# Substitutions in an antibody Fv against an HPt domain-containing protein

The target was an HPt domain-containing protein from Hyphomicrobiales incertae sedis.

Target sequence: MLVAQRIESSAFDRPLDLVHLSRQTLGDRHLEREVLSIFRSQARKVLFQLEALTDPSNRLEIAHALNGSAKGVGAWRVATAAEALENAARTGAPVGEPLAVLAECISEVVGEIEDLLTEA

Starting Fv, with heavy (HC) and light (LC) chains each numbered sequentially: VH: QVQLKQSGPGLVQPGGSLSITCTVSGFPLRHNWVHWVRQSPGKGLEWLGVIDDGGDTNYNTPFTSRLSINKDNSKSQVFFKMNSLQSNDTAIYYCARSLNNPHAPFDYWGQGTLVTVSA VL: DIQMTQSPVILSVSPGERVSFSCRASQSVGLRLHWYQQRTNGSPRLLIKYASALDSGIPSRFSGSGSGTDFTLSINSVESEDIADYYCQQTGGTPHTFGAGTKLELK

This is the structural model for those sequences.
Amino acid sequence: MLVAQRIESSAFDRPLDLVHLSRQTLGDRHLEREVLSIFRSQARKVLFQLEALTDPSNRLEIAHALNGSAKGVGAWRVATAAEALENAARTGAPVGEPLAVLAECISEVVGEIEDLLTEA
Amino acid sequence: QVQLKQSGPGLVQPGGSLSITCTVSGFPLRHNWVHWVRQSPGKGLEWLGVIDDGGDTNYNTPFTSRLSINKDNSKSQVFFKMNSLQSNDTAIYYCARSLNNPHAPFDYWGQGTLVTVSA
Amino acid sequence: DIQMTQSPVILSVSPGERVSFSCRASQSVGLRLHWYQQRTNGSPRLLIKYASALDSGIPSRFSGSGSGTDFTLSINSVESEDIADYYCQQTGGTPHTFGAGTKLELK
Repeated sequence: MLVAQRIESSAFDRPLDLVHLSRQTLGDRHLEREVLSIFRSQARKVLFQLEALTDPSNRLEIAHALNGSAKGVGAWRVATAAEALENAARTGAPVGEPLAVLAECISEVVGEIEDLLTEA
Repeated sequence: QVQLKQSGPGLVQPGGSLSITCTVSGFPLRHNWVHWVRQSPGKGLEWLGVIDDGGDTNYNTPFTSRLSINKDNSKSQVFFKMNSLQSNDTAIYYCARSLNNPHAPFDYWGQGTLVTVSA
Repeated sequence: DIQMTQSPVILSVSPGERVSFSCRASQSVGLRLHWYQQRTNGSPRLLIKYASALDSGIPSRFSGSGSGTDFTLSINSVESEDIADYYCQQTGGTPHTFGAGTKLELK
């Protein structure tokens, strides 16, 4: 209980919750690296799509998919930002602010993933 | 406190070379991009190129033959070099940071370096 | 290259007035449009990112709107500190291009 709560609080301070990721991959480091590489590519692709879209009809679906993937790997800030963009798209609110926040969160987690993947 | 500090002003003879060092603080170069932009009365703000988080560069086409951007992540320094300057290269040269994606805005700028190419 | 056209060249207004700055791209840039303020002898300062998001520390009297090719920056009540040049920038393609700027001045 206390360990899980401390880990969750620390995980919100970091771009990537490595404890969550380790649990999801059962400690398999090779699988962790593959999952992180896939998520990095997806996050960049989704951001580029959302930046280019002028039609709100696709924003909700794209943001929802990223939200799910981010939760899966423990990228909680990306998940929160993607959810905010989902809500803006759903309500017809301006998406510039949630998009800017999402871009920032993706930049942070991509940097963290790059560091992890370049370790020997 | 994110800062980009540029080396001081330069006077360059025609055909000469320009070197500017941009020293950054408050963010790691290994996770961020640094762009170079110049500002002149004739052409306004003109994007010259970028060095990405991995050290790869992309230059604006007119400058590809004479522009070189390099960095040292451990010193937090980006090095701008341009060769074969002519009078129309007189401008204020800026370094600017963006996040590590190709469509991000330039959220922090250096103070600018005035470069004068004298006849 | 994507051309960015700003209008008008100069805006002359009284303090407290609302002003709007126009920026047009020669092809769609989606939401990849950003606005900068440059005061005399200063460096550009990011105001608005992704068409409508205020950068940190930017007063709420600034706002941005638009997508695709047509974008607007607005100041709902001009203050003397807002006297500057304003530039739009597209980052939808390389080279990243800026408009020629609009100068804001007081009458």

Every structure and every effect on binding described here was predicted by computation, not measured.

## Round 1: HC A104T

Predicted affinity increased over the starting design following HC A104T, and the substitution was kept. Neither alanine nor threonine at this CDR-H3 position made steady contact with the target, so the contacts did not explain the gain.

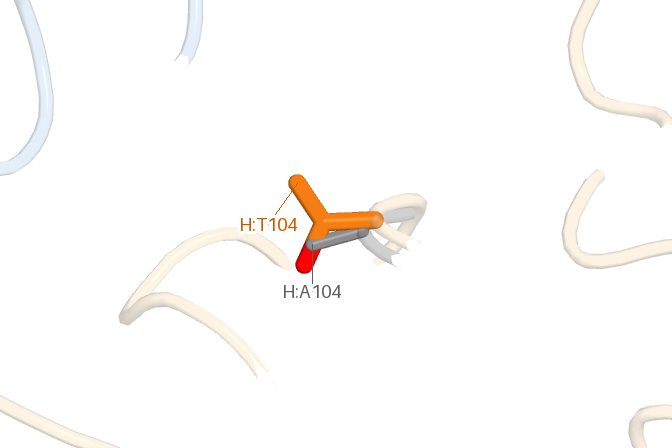
HC A104T, with the old side chain gray and the new one orange; target residues, blue in other close-ups, are too distant to appear. Throughout, dashed lines are the polar contacts of just the one model drawn; only those that persist from model to model count as bonds in the text.

## Round 2: HC H31R + HC L99F + LC A53G

With these substitutions, recognition of the target was expected to improve, and all three were carried forward. In CDR-H1, HC His31 had hydrogen-bonded to target Asp115 and the Gly111 backbone. Arginine, longer and positively charged, still lay against Gly111 and formed salt bridges with target Glu112 and Asp115.

HC Phe99 in CDR-H3 rested on target Glu104 and Ser107, as leucine had. In CDR-L2, LC Gly53 only grazed target Gly96 and Glu97, where alanine had packed. Charge pairing plausibly helped, but this round alone could not apportion the credit.

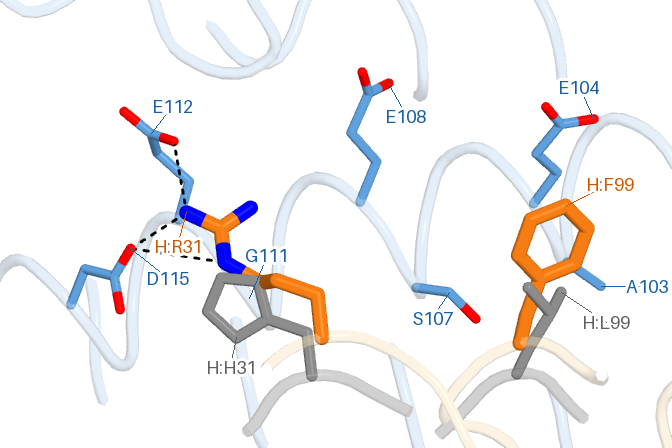
HC H31R and HC L99F beside target Glu104, Ser107, Gly111, Glu112 and Asp115.

## Round 3: LC Y50L

With LC Y50L, modelled binding suffered greatly, and tyrosine was retained. LC Tyr50 in CDR-L2 had hydrogen-bonded to target Glu51 and packed against Glu51, Gly96, Leu99, Ala100 and Ala103. Leucine reached only Leu99 and Ala100, suggesting that a smaller, purely hydrophobic side chain could not serve this patch. Elsewhere, HC His103 lost contact with target Glu51, LC Leu31 left target Leu99, and HC Asp53 approached the similarly charged target Glu114.

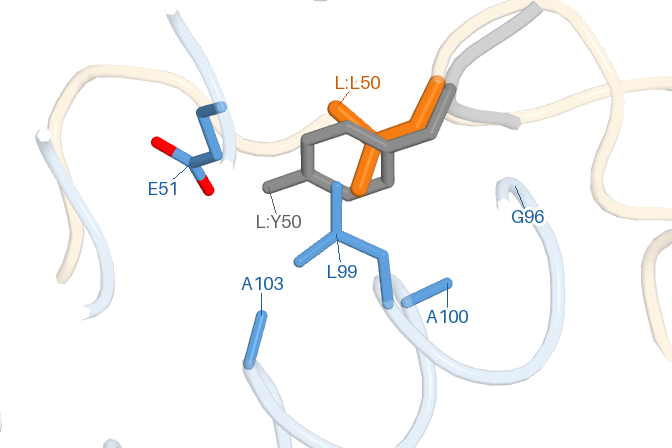
LC Y50L with target Glu51, Gly96, Leu99, Ala100 and Ala103.

## Round 4: LC L31S + LC R32K + LC Y50L

The interface for this combination was predicted to be far worse than that of the best design so far, and it was dropped. In CDR-L1, LC Leu31 had shared a backbone hydrogen bond with target Glu51 and touched Leu99. LC Arg32 had formed a salt bridge with target Glu51 and hydrogen-bonded to the Phe48 backbone. The variant could not be placed reliably. Since LC Y50L was damaging alone, the effect of the other substitutions remained unknown.

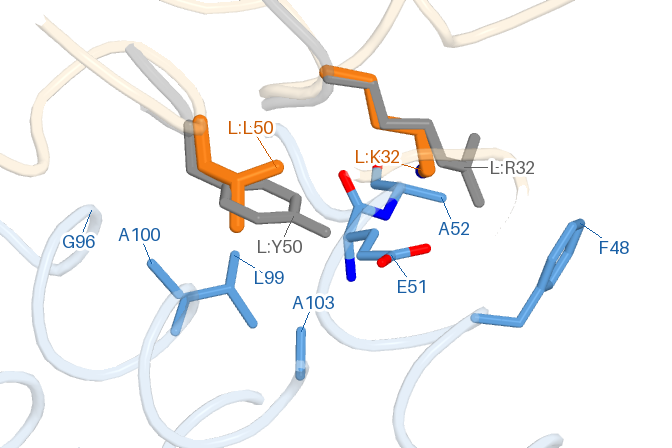
LC Y50L and LC R32K, overlaid on the earlier pose, near target Phe48, Glu51, Ala52 and Leu99.

## Round 5: LC Y50F + LC S52G + LC G53F

Computed affinity decreased sharply from the best design so far after these CDR-L2 substitutions, and none was kept. They removed the hydroxyls of LC Tyr50 and LC Ser52, which had hydrogen-bonded to target Glu51 and the Gly96 backbone respectively, and added a ring at LC position 53. Lost bonds or crowding could have been responsible, but no dependable pose emerged to distinguish them.

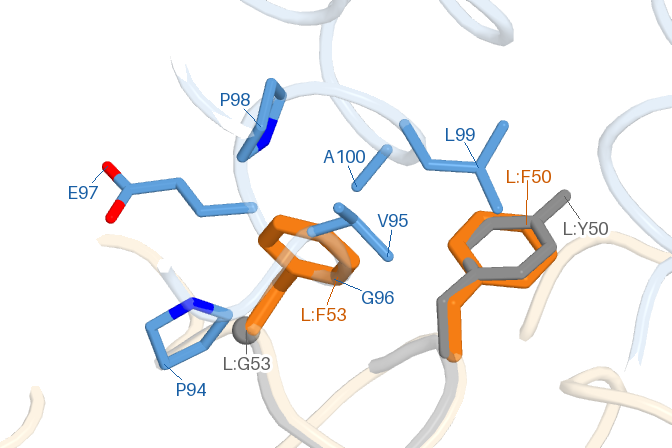
LC Y50F and LC G53F, overlaid on the earlier pose, beside target Pro94 through Ala100.

## Round 6: LC Y50W

Recognition was predicted to deteriorate severely with LC Y50W, which was rejected. Tryptophan covered the same target residues as tyrosine but lacked its hydrogen bond to Glu51. HC Asn101 gained a hydrogen bond to that glutamate, while HC Asn100 stopped packing against target Ser107. Aromatic coverage was apparently insufficient without tyrosine's hydroxyl or its particular shape.

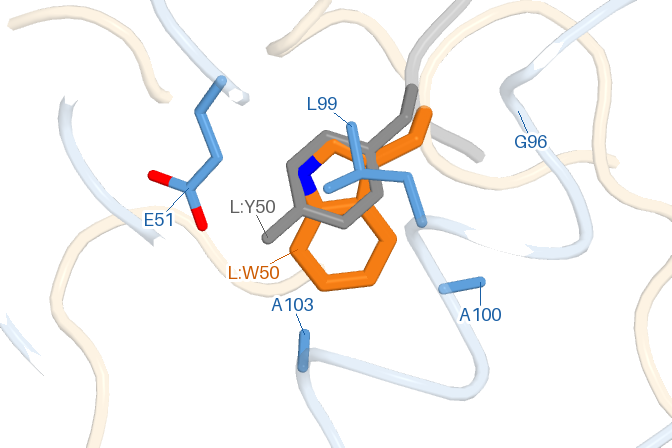
LC Y50W with target Glu51, Gly96, Leu99, Ala100 and Ala103.

## Round 7: HC N101G + LC Y50G + LC G53A

For this set, predicted binding suffered heavily, and the design stayed unchanged. The glycines removed the HC Asn101 side chain, which had touched target Leu47, and the LC Tyr50 ring, while alanine restored a methyl group at LC position 53. The resulting pose was uncertain. Earlier rounds made the missing tyrosine a likely contributor.

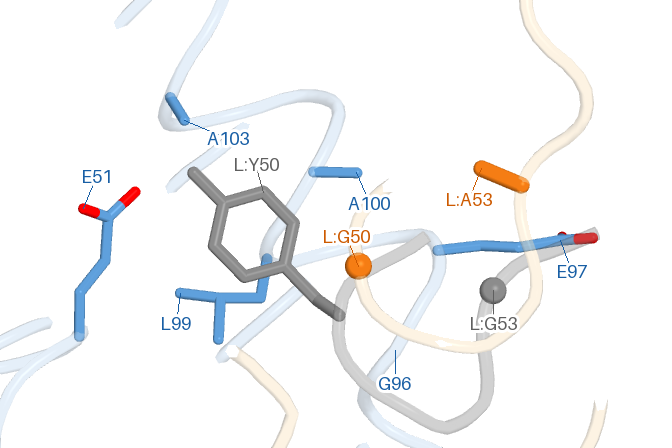
LC Y50G and LC G53A near target Glu51, Gly96, Glu97 and Leu99.

## Round 8: LC S52Q + LC G53V

The modelled interface for this pair fell far below that of the best design so far, and both were discarded. LC Ser52 had hydrogen-bonded to the target Gly96 backbone, with LC Gly53 skimming Gly96 and Glu97. Larger side chains may have obstructed this close approach, although no trustworthy pose was available to show it.

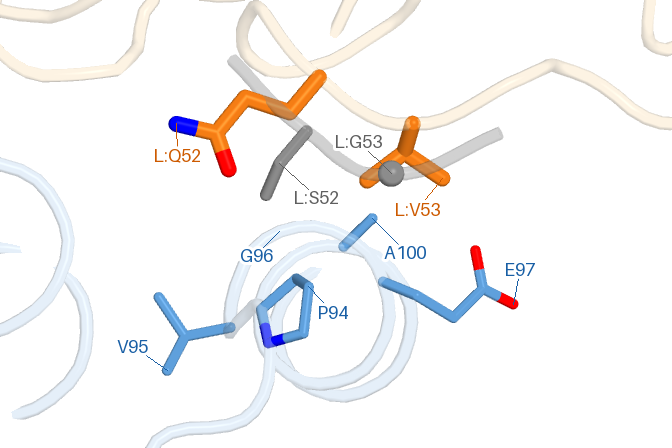
LC S52Q and LC G53V near target Pro94, Val95, Gly96 and Glu97.

## Round 9: HC R31T

Predicted affinity dropped steeply after HC R31T, so arginine stayed. The variant found no well-defined position on the target. Short and neutral, threonine could not reproduce the salt bridges to target Glu112 and Asp115, which probably accounted for the loss.

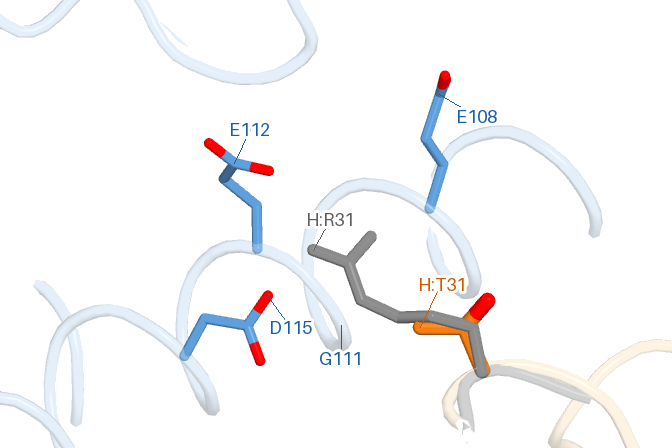
HC R31T, overlaid on the earlier pose, with target Glu108, Gly111, Glu112 and Asp115.

## Round 10: HC R31H

On reverting to histidine with HC R31H, recognition was expected to deteriorate greatly, and the reversion was not kept. HC His31 hydrogen-bonded to the target Gly111 backbone but formed no salt bridge, and LC Arg32 lost its packing against target Ala52. This isolated one part of round 2 and supported the value of a long, cationic side chain beside the acidic patch.

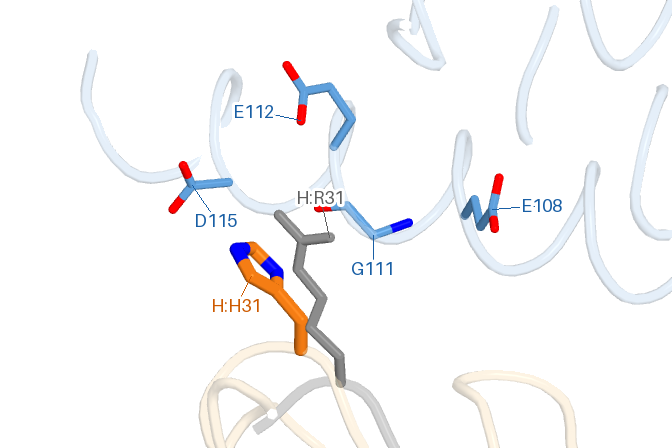
HC R31H with target Glu108, Gly111, Glu112 and Asp115.

## Round 11: HC P28K + HC N101H

With this pair, computed binding improved, and both joined the best design so far. Where HC Asn101 in CDR-H3 had touched only target Leu47, histidine packed against Leu47, Phe48 and Glu51 and hydrogen-bonded to Glu51. Its polar ring seemed suited to this partly hydrophobic, partly acidic surface.

HC Pro102 and HC His103 also gained contact with target Phe48, while LC Arg32 lost its salt bridge to Glu51 and its bond to the Phe48 backbone. HC position 28 in CDR-H1 made no lasting contact before or after. Histidine was therefore the more obvious explanation, but it was not tested alone.

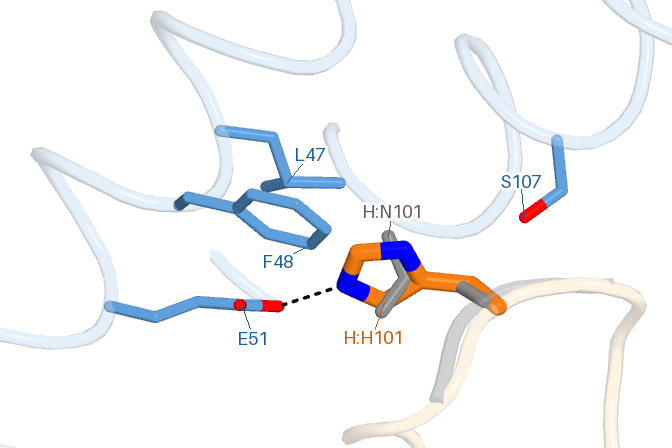
HC N101H with target Leu47, Phe48, Glu51 and Ser107.

## Round 12: LC R32L + LC Y50F

This pair gave a predicted interface much poorer than that of the best design so far and was set aside. The Fv adopted a different pose. LC Leu32 met target Leu26 and Leu31 in place of Glu51 and Ala52, and LC Phe50 lay against target Leu31, Glu34, Val35 and Ile38. Removing polar groups around target Glu51 may have weakened the preference for the original site.

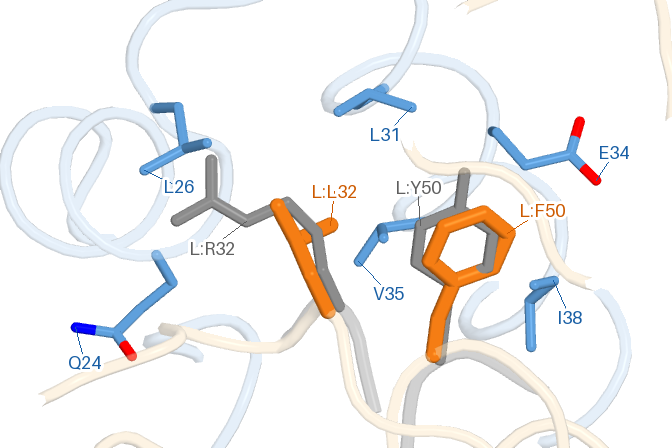
LC R32L and LC Y50F, with the old binder overlaid on the new pose, near target Leu26, Leu31, Glu34, Val35 and Ile38.

## Round 13: HC R30V + LC G53E

Modelled affinity decreased greatly following these substitutions, and neither was adopted. Valine could not maintain the salt bridge from HC Arg30 in CDR-H1 to target Asp115, while LC Glu53 would have brought bulk and negative charge near target Glu97. Either could have hurt, and the pose was unresolved.

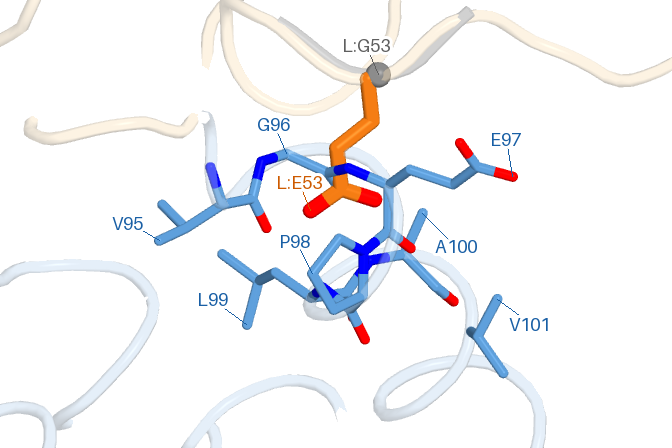
LC G53E, overlaid on the earlier pose, beside target Val95 through Val101.

## Round 14: LC G53T

With LC G53T alone, recognition was predicted to deteriorate sharply, and glycine remained. No convincing complex formed in the prediction. Threonine's branched side chain may have crowded target Gly96 and Glu97, or the loop may have needed glycine's backbone freedom.

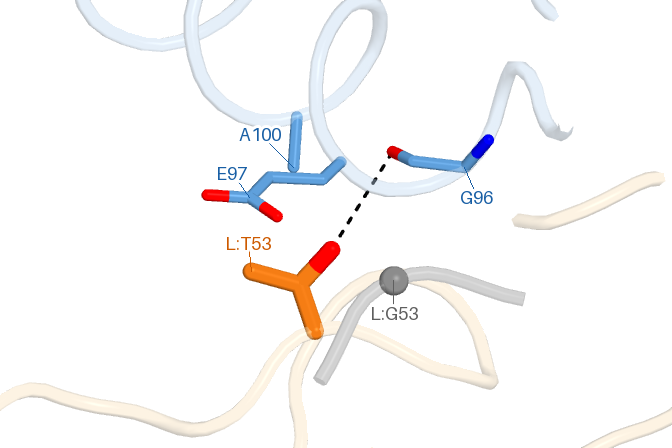
LC G53T with target Gly96, Glu97 and Ala100.

## Round 15: HC R31Y

In the case of HC R31Y, predicted binding suffered badly, and arginine was again retained. The variant had no reliable placement. Tyrosine offered size but no positive charge for target Glu112 and Asp115, consistent with the losses seen for threonine and histidine.

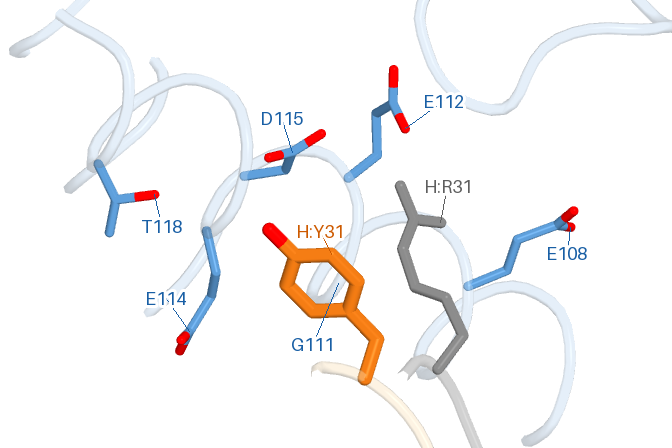
HC R31Y near target Gly111, Glu112, Glu114 and Asp115.

## Round 16: HC F99W + LC V29P + LC Y50N

The computed interface for this trio was far worse than that of the best design so far, and it was abandoned. Tryptophan enlarged HC Phe99, which had rested on target Glu104 and Ser107. Proline replaced LC Val29, a CDR-L1 residue that had merely brushed target Glu51, and asparagine removed the LC Tyr50 ring. That last change was a reasonable suspect, but the uncertain pose left the cause open.

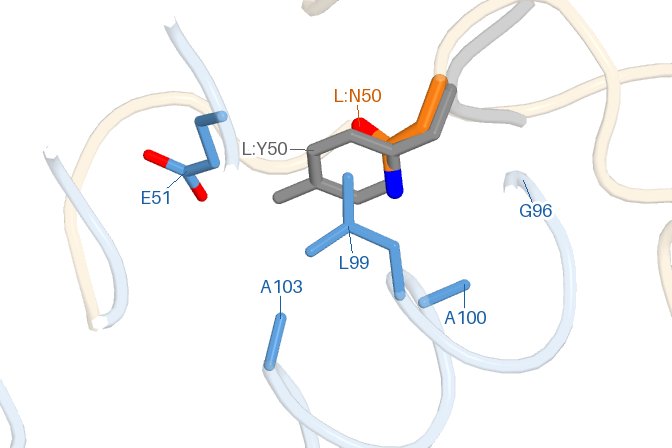
LC Y50N, overlaid on the earlier pose, with target Glu51, Gly96, Leu99, Ala100 and Ala103.

## Round 17: LC T91V

Predicted affinity increased over the best design so far after LC T91V, which was kept. The substitution exchanged a hydroxyl for a methyl group in CDR-L3. Neither residue touched the target consistently, so direct contacts offered no explanation.

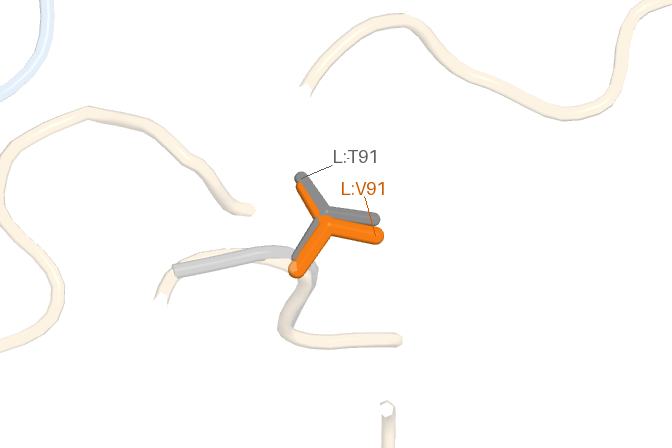
LC T91V, with no target residue near enough to be drawn.

## The final design and what the predictions favored

The best design overall came from round 17 and was predicted to bind far better than the start, with a confidently modelled interface. It carried HC P28K + H31R + L99F + N101H + A104T and LC A53G + T91V.

Final sequence: VH: QVQLKQSGPGLVQPGGSLSITCTVSGFKLRRNWVHWVRQSPGKGLEWLGVIDDGGDTNYNTPFTSRLSINKDNSKSQVFFKMNSLQSNDTAIYYCARSFNHPHTPFDYWGQGTLVTVSA VL: DIQMTQSPVILSVSPGERVSFSCRASQSVGLRLHWYQQRTNGSPRLLIKYASGLDSGIPSRFSGSGSGTDFTLSINSVESEDIADYYCQQVGGTPHTFGAGTKLELK

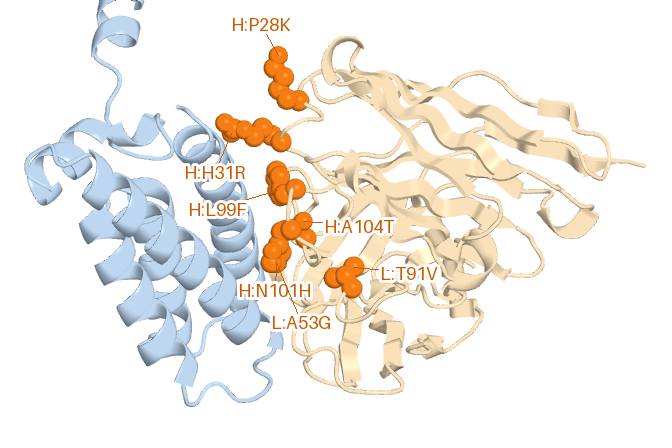
The final complex, with the target pale blue, the binder pale orange and side chains that differ from the start as orange spheres.

The predictions favored long, positive side chains at the target's acidic patch, with HC Arg31 pairing with Glu112 and Asp115 and HC Arg30 also reaching Asp115. Around target Leu47, Phe48 and Glu51, they favored rings able to both pack and hydrogen-bond. HC His101, HC His103 and LC Tyr50 all bonded to Glu51 in the final model, and the tyrosine also covered target Gly96, Leu99, Ala100 and Ala103.

Beside target Gly96, small residues were preferred, namely LC Ser52 for its hydrogen bond to the backbone and glycine at LC position 53. HC Phe99, HC Asn100, LC Leu31 and LC Arg32 supplied further contacts whose individual value was not isolated. HC Thr104 and LC Val91 helped without steady contact.

The predictions argued against replacing LC Tyr50, even with another aromatic residue, against removing the charge at HC position 31, and against adding bulk at LC position 53.